The binder, an antibody Fv, covered a patch of β-strands, flanking proline- and glycine-rich loops and short helical stretches on a nuclear transport factor 2 family protein from Actinokineospora. All structures and all gains or losses in binding described here were computed, not measured.

Target, possibly one domain of the protein: MKWRSWREAGVVVALVGAAVARSSGAEAVPALSSTEVATWVSDHLRARADVGTGAEPGTAAARLPGSMTGGFAARTATALTVLDAADERYRAHPLAGHDAADLDITVERITVSGTSAHAVVAERTTLHFTAAGEQNPGVPEAEGYSLVHDFELVVVDGRWLLADSRPRLAPSGGPPPLTQADHRGGR

Starting design: VH: EVQLVESGGALVQPGRSLRLSCAASGFTISNKSMHWVRQAPGKGLEWVSGINRSGDSTGYADSVKGRFTISRDNAKNSLYLQVNSLRAEDTALYYCVKVGVRFYGEPSNKSDFEYWGQGTLVTVSS VL: DIVMTQFPLSLPVTPGEPASISCRSSQSLLNFNGRTYLDWYLQKPGQSPQLLIYLVSNRASGVPDRFSGSGSGTDFTLKISRVEAEDVGVYYCMQSHGRRTFGQGTRLEIK

Co-folded model of the target and the binder:
Amino acid sequence: MKWRSWREAGVVVALVGAAVARSSGAEAVPALSSTEVATWVSDHLRARADVGTGAEPGTAAARLPGSMTGGFAARTATALTVLDAADERYRAHPLAGHDAADLDITVERITVSGTSAHAVVAERTTLHFTAAGEQNPGVPEAEGYSLVHDFELVVVDGRWLLADSRPRLAPSGGPPPLTQADHRGGR
Amino acid sequence: EVQLVESGGALVQPGRSLRLSCAASGFTISNKSMHWVRQAPGKGLEWVSGINRSGDSTGYADSVKGRFTISRDNAKNSLYLQVNSLRAEDTALYYCVKVGVRFYGEPSNKSDFEYWGQGTLVTVSS
Amino acid sequence: DIVMTQFPLSLPVTPGEPASISCRSSQSLLNFNGRTYLDWYLQKPGQSPQLLIYLVSNRASGVPDRFSGSGSGTDFTLKISRVEAEDVGVYYCMQSHGRRTFGQGTRLEIK
């Protein structure tokens, strides 16, 4: 097993066991492409990681996939602002700041039911600590986590859109990095 | 198989210099921070120096700062420590270390593990 | 730098009996992110150090469950529930909250 060492933002998307069901109804429910879902989910999770590694929330929000419901886009933009505020406190402490993220994202399953769909998405993310020069020269290089997400999709005006996202957080051990906004909003 | 192999240690007089090398195999160091840790004979472990994955951030223990320089050559998959103005207290076995990723939950990849070489011996005798 | 103090420095143990090693830091190792960057290493005779426990209580891959770590703030403990002959060596605590520093080491020996 070999790491892919892509120079781009460190995002690796793997489609394993993804299944796409198509409605054959007269209402012309569009086919849902597993490749497009993977792109939309990756862009969504990338925006979160970008804020966690120093990007401005507004800049990251501008890069969200266009295939999101207005409500979900608004909630996501708010969550990015919350993450940035929490991350500012982290950046003030040794070992709390990150300057890069490597994301491995796998769409494990897509289930379509009429004009709704559900995607099970696995994330494996490695966060690299900012090397603070002389202030903290012995820091760990990186920390990592694995997290499964449930994404919901709906058809709006003949198009599939991401409508919601929920991480499957462990009942113990505290939330992984970058999930602080999810923690505040869900539990 | 992941290996780190150090070389360049020698018996030298005080004030001399050496270049320590660490060749990595079984993984690429290009996305990894790397460290040197030393152990004087019969003594404990002392962190000496570290370098981040890009090489633009380095750190040194106070005991070696100004005398030692850490560097990396990602194309050769190698880590270096230039050790100048050697003193008797620098006598030690010098280990090359790839620090592991600290995972929340179960670690899953061998590439996330921590690895140490067997060390290269520097003896500074006056 | 953060000073790490181990106790005891020498630990003779009868095989099959438990062992406990303490480590104290000169300042709290609790990071703002809620994590405590305290690791334990074992250096067996003639070998390089190997990671045993990370982040206070997580066993590294392949480490038997007879090893456990605990503690918080400035006080940490490594326990071996039932010492075996292969456990002989020098145990080090190490912090990476700041510049990496190690304790003095605890030499575990079979009586």

Numbering runs sequentially along each chain rather than by an antibody scheme. Binder residues are marked heavy-chain or light-chain, and unmarked numbered residues belong to the target.

## Design 1: three heavy-chain loop positions

The changes were heavy-chain Arg53His + Ser57Asn + Asp112Ala. The arginine had formed salt bridges with Asp99 and Glu141 and hydrogen-bonded to His128, the serine had bonded to the Gly133 backbone, and the aspartate had paired with Arg124. Predicted binding was far weaker, and the starting design remained the current lead. None of the new residues could be placed reliably. Losing the charge pairs may have mattered, but no change was isolated.

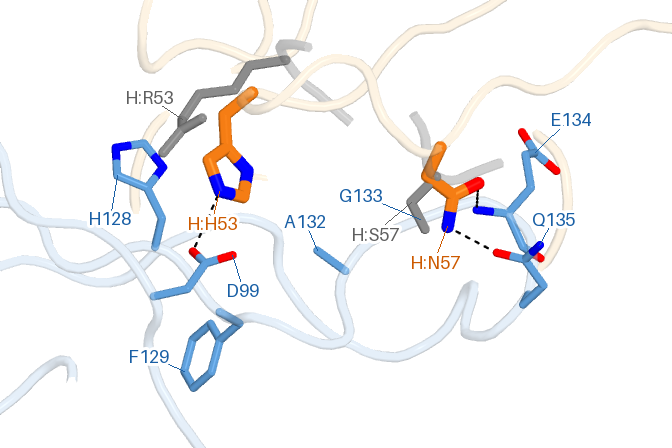
Heavy-chain Arg53His + Ser57Asn near Asp99, His128 and Gly133, with old side chains gray, new ones orange and target residues blue. These views use one predicted model apiece and draw its polar contacts as dashes; the text follows the consensus of the predictions, so the two can differ.

## Design 2: heavy-chain 112

Heavy-chain Asp112Trp replaced the CDR-H3 aspartate paired with Arg124. Checked in silico, it looked like an upgrade and became the current lead. The tryptophan lay against Arg124, Gly144, Tyr145 and Ser146 and hydrogen-bonded to Thr126, while heavy-chain Asn31 gained a bond to Asp102. Covering these strands with a broad ring probably outweighed the salt bridge.

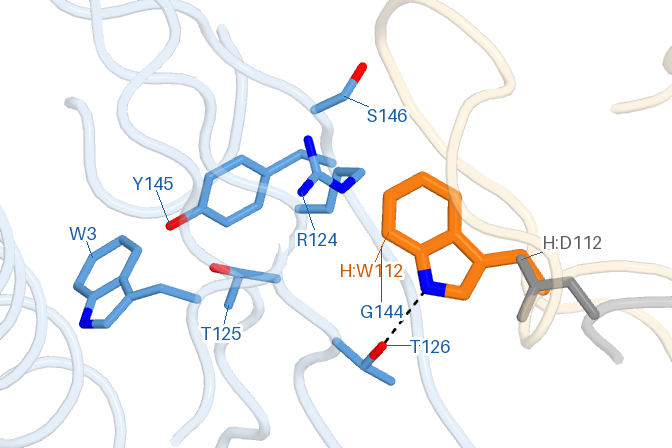
Heavy-chain Asp112Trp beside Arg124, Thr126, Gly144 and Tyr145.

## Design 3: heavy-chain 112

Heavy-chain Trp112His put a smaller, more polar ring where tryptophan had covered the strands. The complex was predicted to be far less stable, so tryptophan stayed. Histidine kept the Thr126 hydrogen bond but lost the packing, suggesting that the bond alone was insufficient.

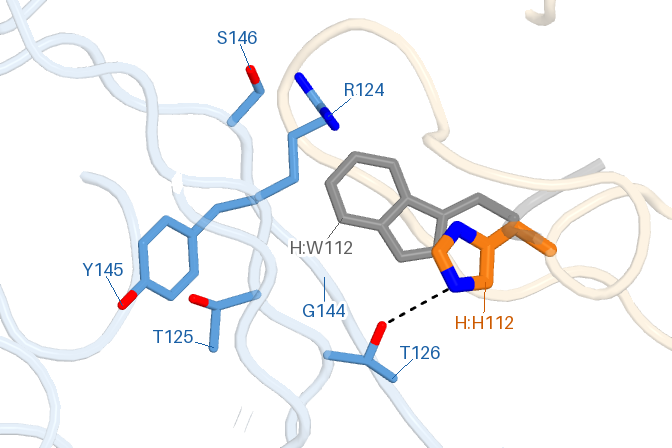
Heavy-chain Trp112His beside Arg124, Thr126 and Tyr145.

## Design 4: heavy-chain 106

Heavy-chain Glu106Val altered a CDR-H3 residue whose backbone bonded to Ser146. Computed affinity was lower, and the change was dropped. Valine preserved that bond, so the local contacts offered no explanation, although heavy-chain Asn31 lost its bond to Asp102.

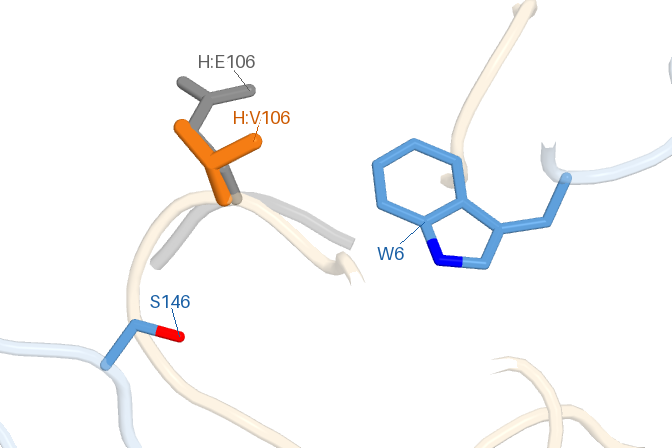
Heavy-chain Glu106Val with Trp6 and Ser146.

## Design 5: heavy-chain 101

Heavy-chain Val101Ala shortened a CDR-H3 side chain resting on Thr126, Ala142 and Glu143. Modelled binding weakened, and valine was retained. Alanine reached only Ala142, probably leaving the space against the strands underfilled.

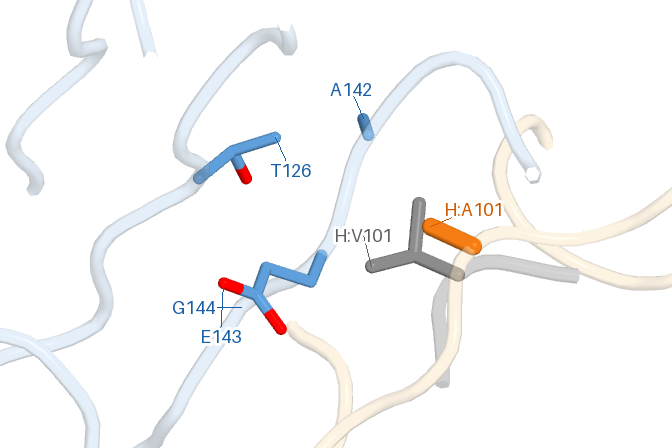
Heavy-chain Val101Ala beside Thr126, Ala142 and Glu143.

## Design 6: light-chain 100

Light-chain Arg100Leu replaced a CDR-L3 arginine that hydrogen-bonded to the Gly138 backbone. Predicted binding was stronger, making this the current lead. Leucine packed against Gly138, and heavy-chain Pro107 gained contact with Arg124. The arginine had no acidic partner, so an uncharged side chain may have been easier to bury against this loop.

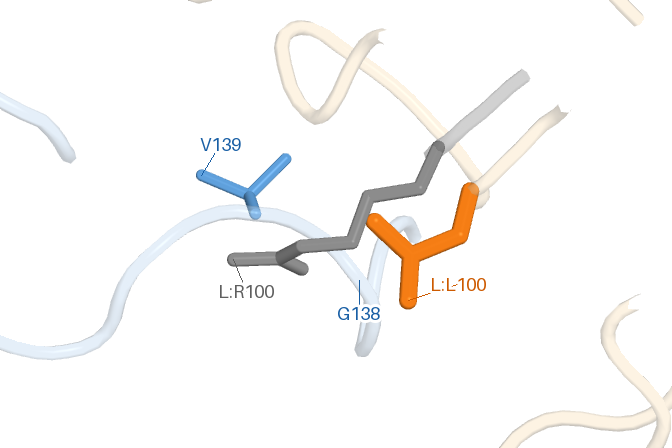
Light-chain Arg100Leu beside Gly138 and Val139.

## Design 7: light-chain 37

Light-chain Tyr37Trp enlarged a CDR-L1 ring lying on Pro140. In silico it looked like a downgrade, and the current lead stood. Tryptophan additionally reached Leu95 and Phe129, but heavy-chain Pro107 lost its contacts with Arg124 and Ser146, and heavy-chain Arg53 stopped packing against His128. The local gain may have cost fit elsewhere.

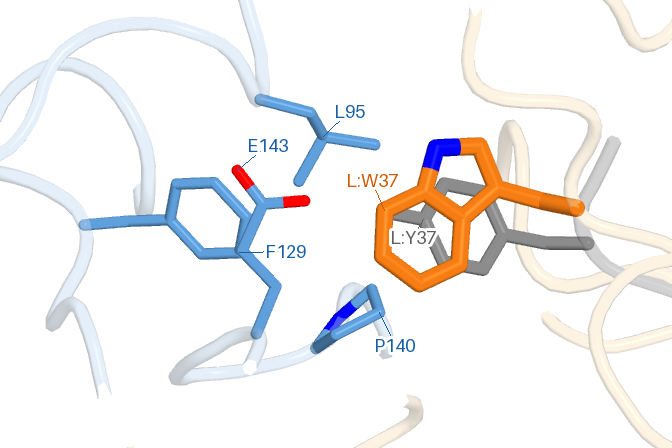
Light-chain Tyr37Trp beside Leu95, Phe129 and Pro140.

## Design 8: heavy-chain CDR-H2 and CDR-H3

This design combined heavy-chain Thr58Leu + Pro107Lys + Trp112Asp. The threonine had grazed Glu134 and Pro137, the proline had touched Arg124 and bonded through its backbone to Ser146, and the tryptophan had covered the strands. The modelled complex was far less stable and was set aside. All the new residues made only marginal contact, and aspartate did not regain its Arg124 salt bridge. Losing tryptophan plausibly contributed, given designs 2 and 3, though lysine also brought a like charge near Arg124.

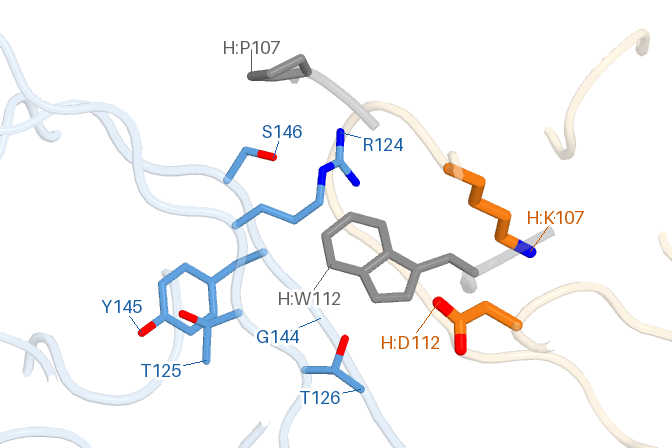
Heavy-chain Trp112Asp + Pro107Lys near Arg124, Thr126 and Ser146.

## Design 9: heavy-chain 109

Heavy-chain Asn109Lys changed a CDR-H3 residue resting against Arg124. Predicted affinity was lower, so asparagine stayed. Lysine still touched Arg124 and formed no salt bridge with Asp102 or Asp104. Its positive charge may have been unwelcome beside the arginine.

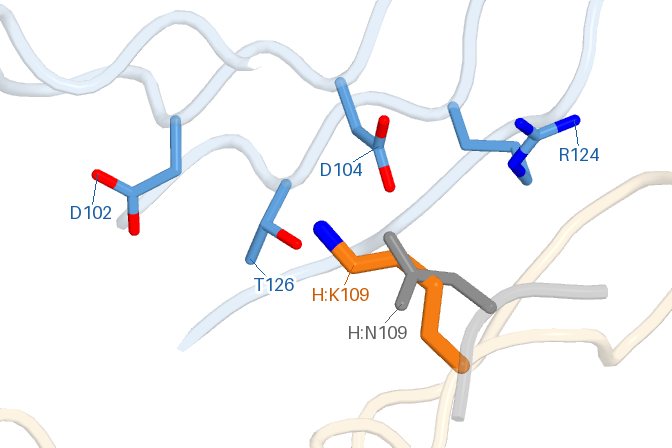
Heavy-chain Asn109Lys with Asp102, Asp104 and Arg124.

## Design 10: heavy-chain 109

Heavy-chain Asn109Phe placed an aromatic ring at the same Arg124 contact. Computed binding weakened, leaving the current lead unchanged. Phenylalanine touched both Asp104 and Arg124, while heavy-chain Pro107 lost Arg124. Since lysine also fared worse, this charged spot may have suited a compact, neutral, polar residue.

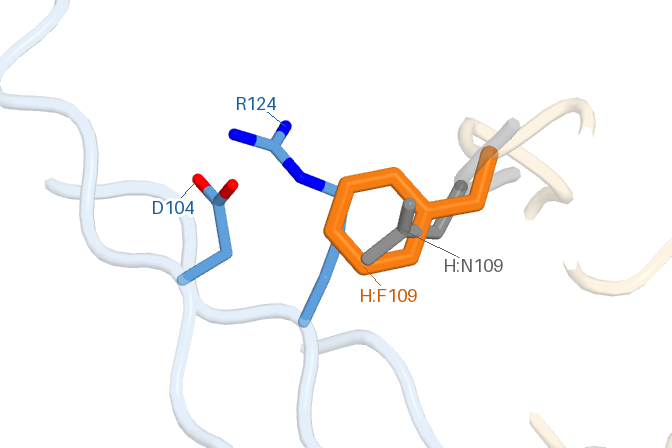
Heavy-chain Asn109Phe beside Asp104 and Arg124.

## Design 11: heavy-chain CDR-H1 and light-chain loops

Heavy-chain Ser33Asp was joined by light-chain Asn31Asp + Leu100Ile. The serine had touched Glu141, the asparagine had bonded to the Leu95 backbone, and the leucine had rested on Gly138. Binding was predicted to be much weaker, and none was kept. Heavy-chain Asp33 sat close to the like-charged Glu141, light-chain Asp31 lost Leu95, and isoleucine still contacted Gly138. Repulsion and the lost hydrogen bond were plausible causes, but could not be separated.

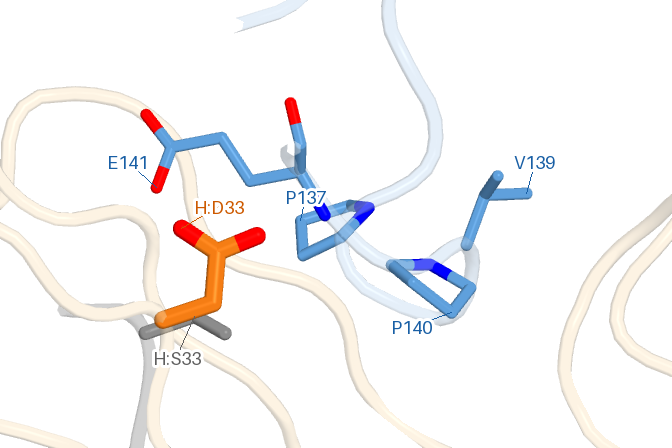
Heavy-chain Ser33Asp beside Pro140 and Glu141.

## Design 12: heavy-chain CDR-H3 and light-chain loops

Heavy-chain Asn109Asp accompanied light-chain Phe32Glu + Leu100Val. The asparagine had touched Arg124, the phenylalanine Tyr90, His93 and Ala96, and the leucine Gly138. In silico this looked like a large downgrade, and it was discarded. Aspartate made no lasting contact despite its charge complementing Arg124, glutamate retained only His93, and valine kept Gly138. Reduced aromatic packing may have contributed, though no change was tested alone.

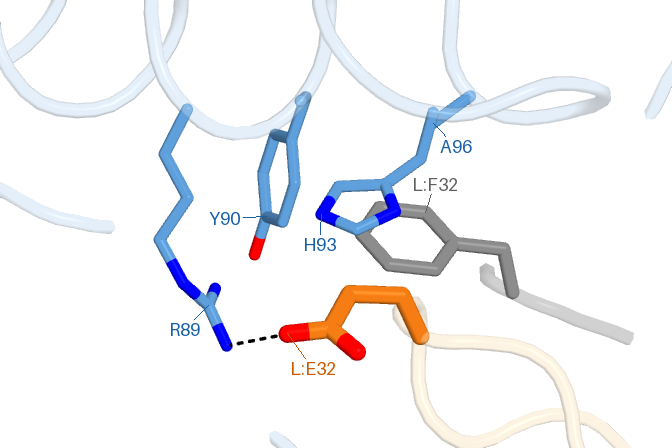
Light-chain Phe32Glu beside Tyr90, His93 and Ala96.

## Design 13: heavy-chain loops and light-chain 37

Heavy-chain Ser54Arg + Tyr104Phe came with light-chain Tyr37Trp. The serine had lacked a consistent contact, the heavy-chain tyrosine had made backbone bonds with Gly144 and Ser146, and the light-chain tyrosine had lain on Pro140. The complex was predicted to be more stable and became the current lead.

The new arginine and heavy-chain Arg53 both formed salt bridges with Glu134. Phenylalanine kept the backbone bonds and packed against Gly173 and Gly174, while tryptophan covered Phe129 and Pro140. Charge pairing and added packing probably helped, but credit belonged to the combination. The tryptophan alone had fared worse, so it was either helped or outweighed by its companions.

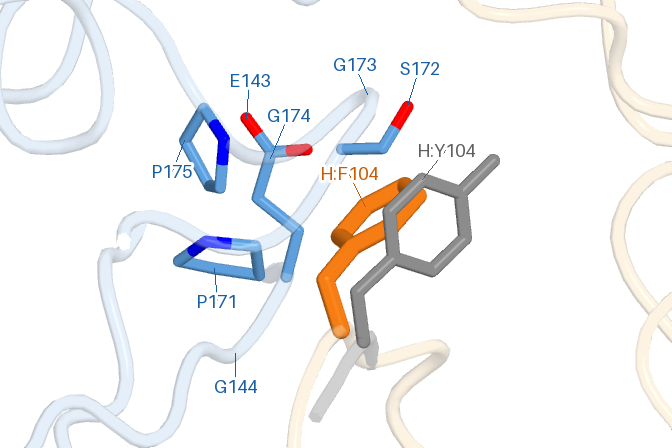
Heavy-chain Tyr104Phe beside Gly144, Gly173 and Gly174.

## Design 14: heavy-chain 51

Heavy-chain Ile51Arg changed a CDR-H2 residue that only brushed Pro137. Predicted affinity was far lower, and isoleucine was retained. Arginine made the same faint contact, while heavy-chain Arg53 lost its Glu134 salt bridge and heavy-chain Trp47 lost Gly138. This position usually faces into the antibody domain, so a long charged residue may have disturbed the loop's support.

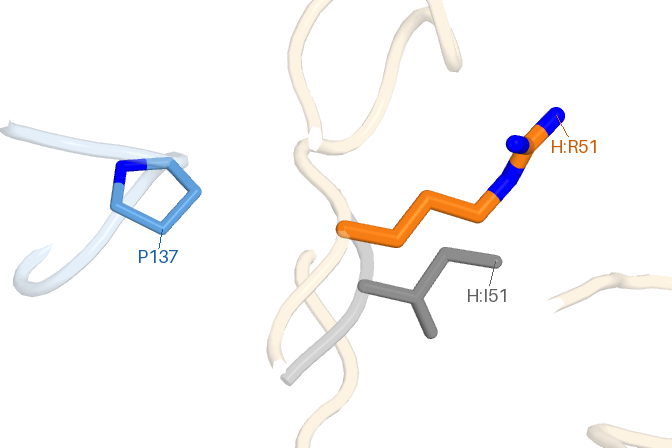
Heavy-chain Ile51Arg near Pro137.

## The resulting binder

Design 13 was the best overall, with a confidently modelled interface and far better predicted binding than the start. It carried heavy-chain Ser54Arg + Tyr104Phe + Asp112Trp and light-chain Tyr37Trp + Arg100Leu.

Final design: VH: EVQLVESGGALVQPGRSLRLSCAASGFTISNKSMHWVRQAPGKGLEWVSGINRRGDSTGYADSVKGRFTISRDNAKNSLYLQVNSLRAEDTALYYCVKVGVRFFGEPSNKSWFEYWGQGTLVTVSS VL: DIVMTQFPLSLPVTPGEPASISCRSSQSLLNFNGRTWLDWYLQKPGQSPQLLIYLVSNRASGVPDRFSGSGSGTDFTLKISRVEAEDVGVYYCMQSHGRLTFGQGTRLEIK

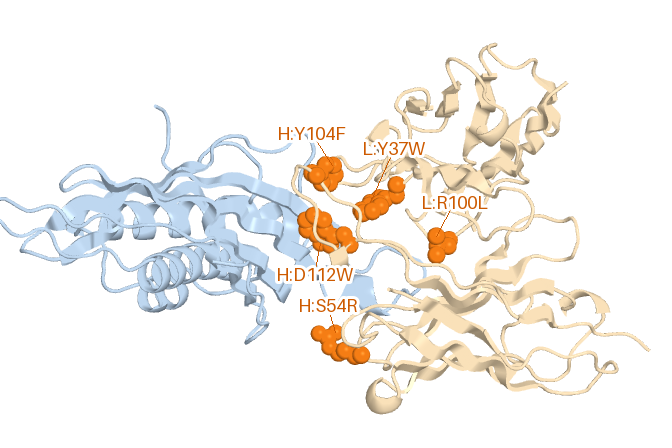
The final complex, with the target pale blue, the binder pale orange and side chains differing from the start as orange spheres.

## What this target wants

The predictions favored CDR-H3 backbone pairing with Gly144 and Ser146, supported by a large aromatic at heavy-chain 112 and valine's bulk at heavy-chain 101. Beside Arg124 they preferred neutral, polar heavy-chain Asn109, and against Gly138, nonpolar light-chain Leu100.

With support only from combined changes, they also favored arginines at heavy-chain 53 and 54 facing Glu134, heavy-chain Phe104 against Gly173 and Gly174, and light-chain Phe32 against Tyr90 and His93. Light-chain Trp37 was favored only alongside its heavy-chain companions.

The predictions argued against shrinking heavy-chain 101 or 112, lysine or phenylalanine at heavy-chain 109, valine at heavy-chain 106 and arginine at heavy-chain 51. More tentatively, they discouraged acidic residues facing Glu141 or at light-chain 31 and 32.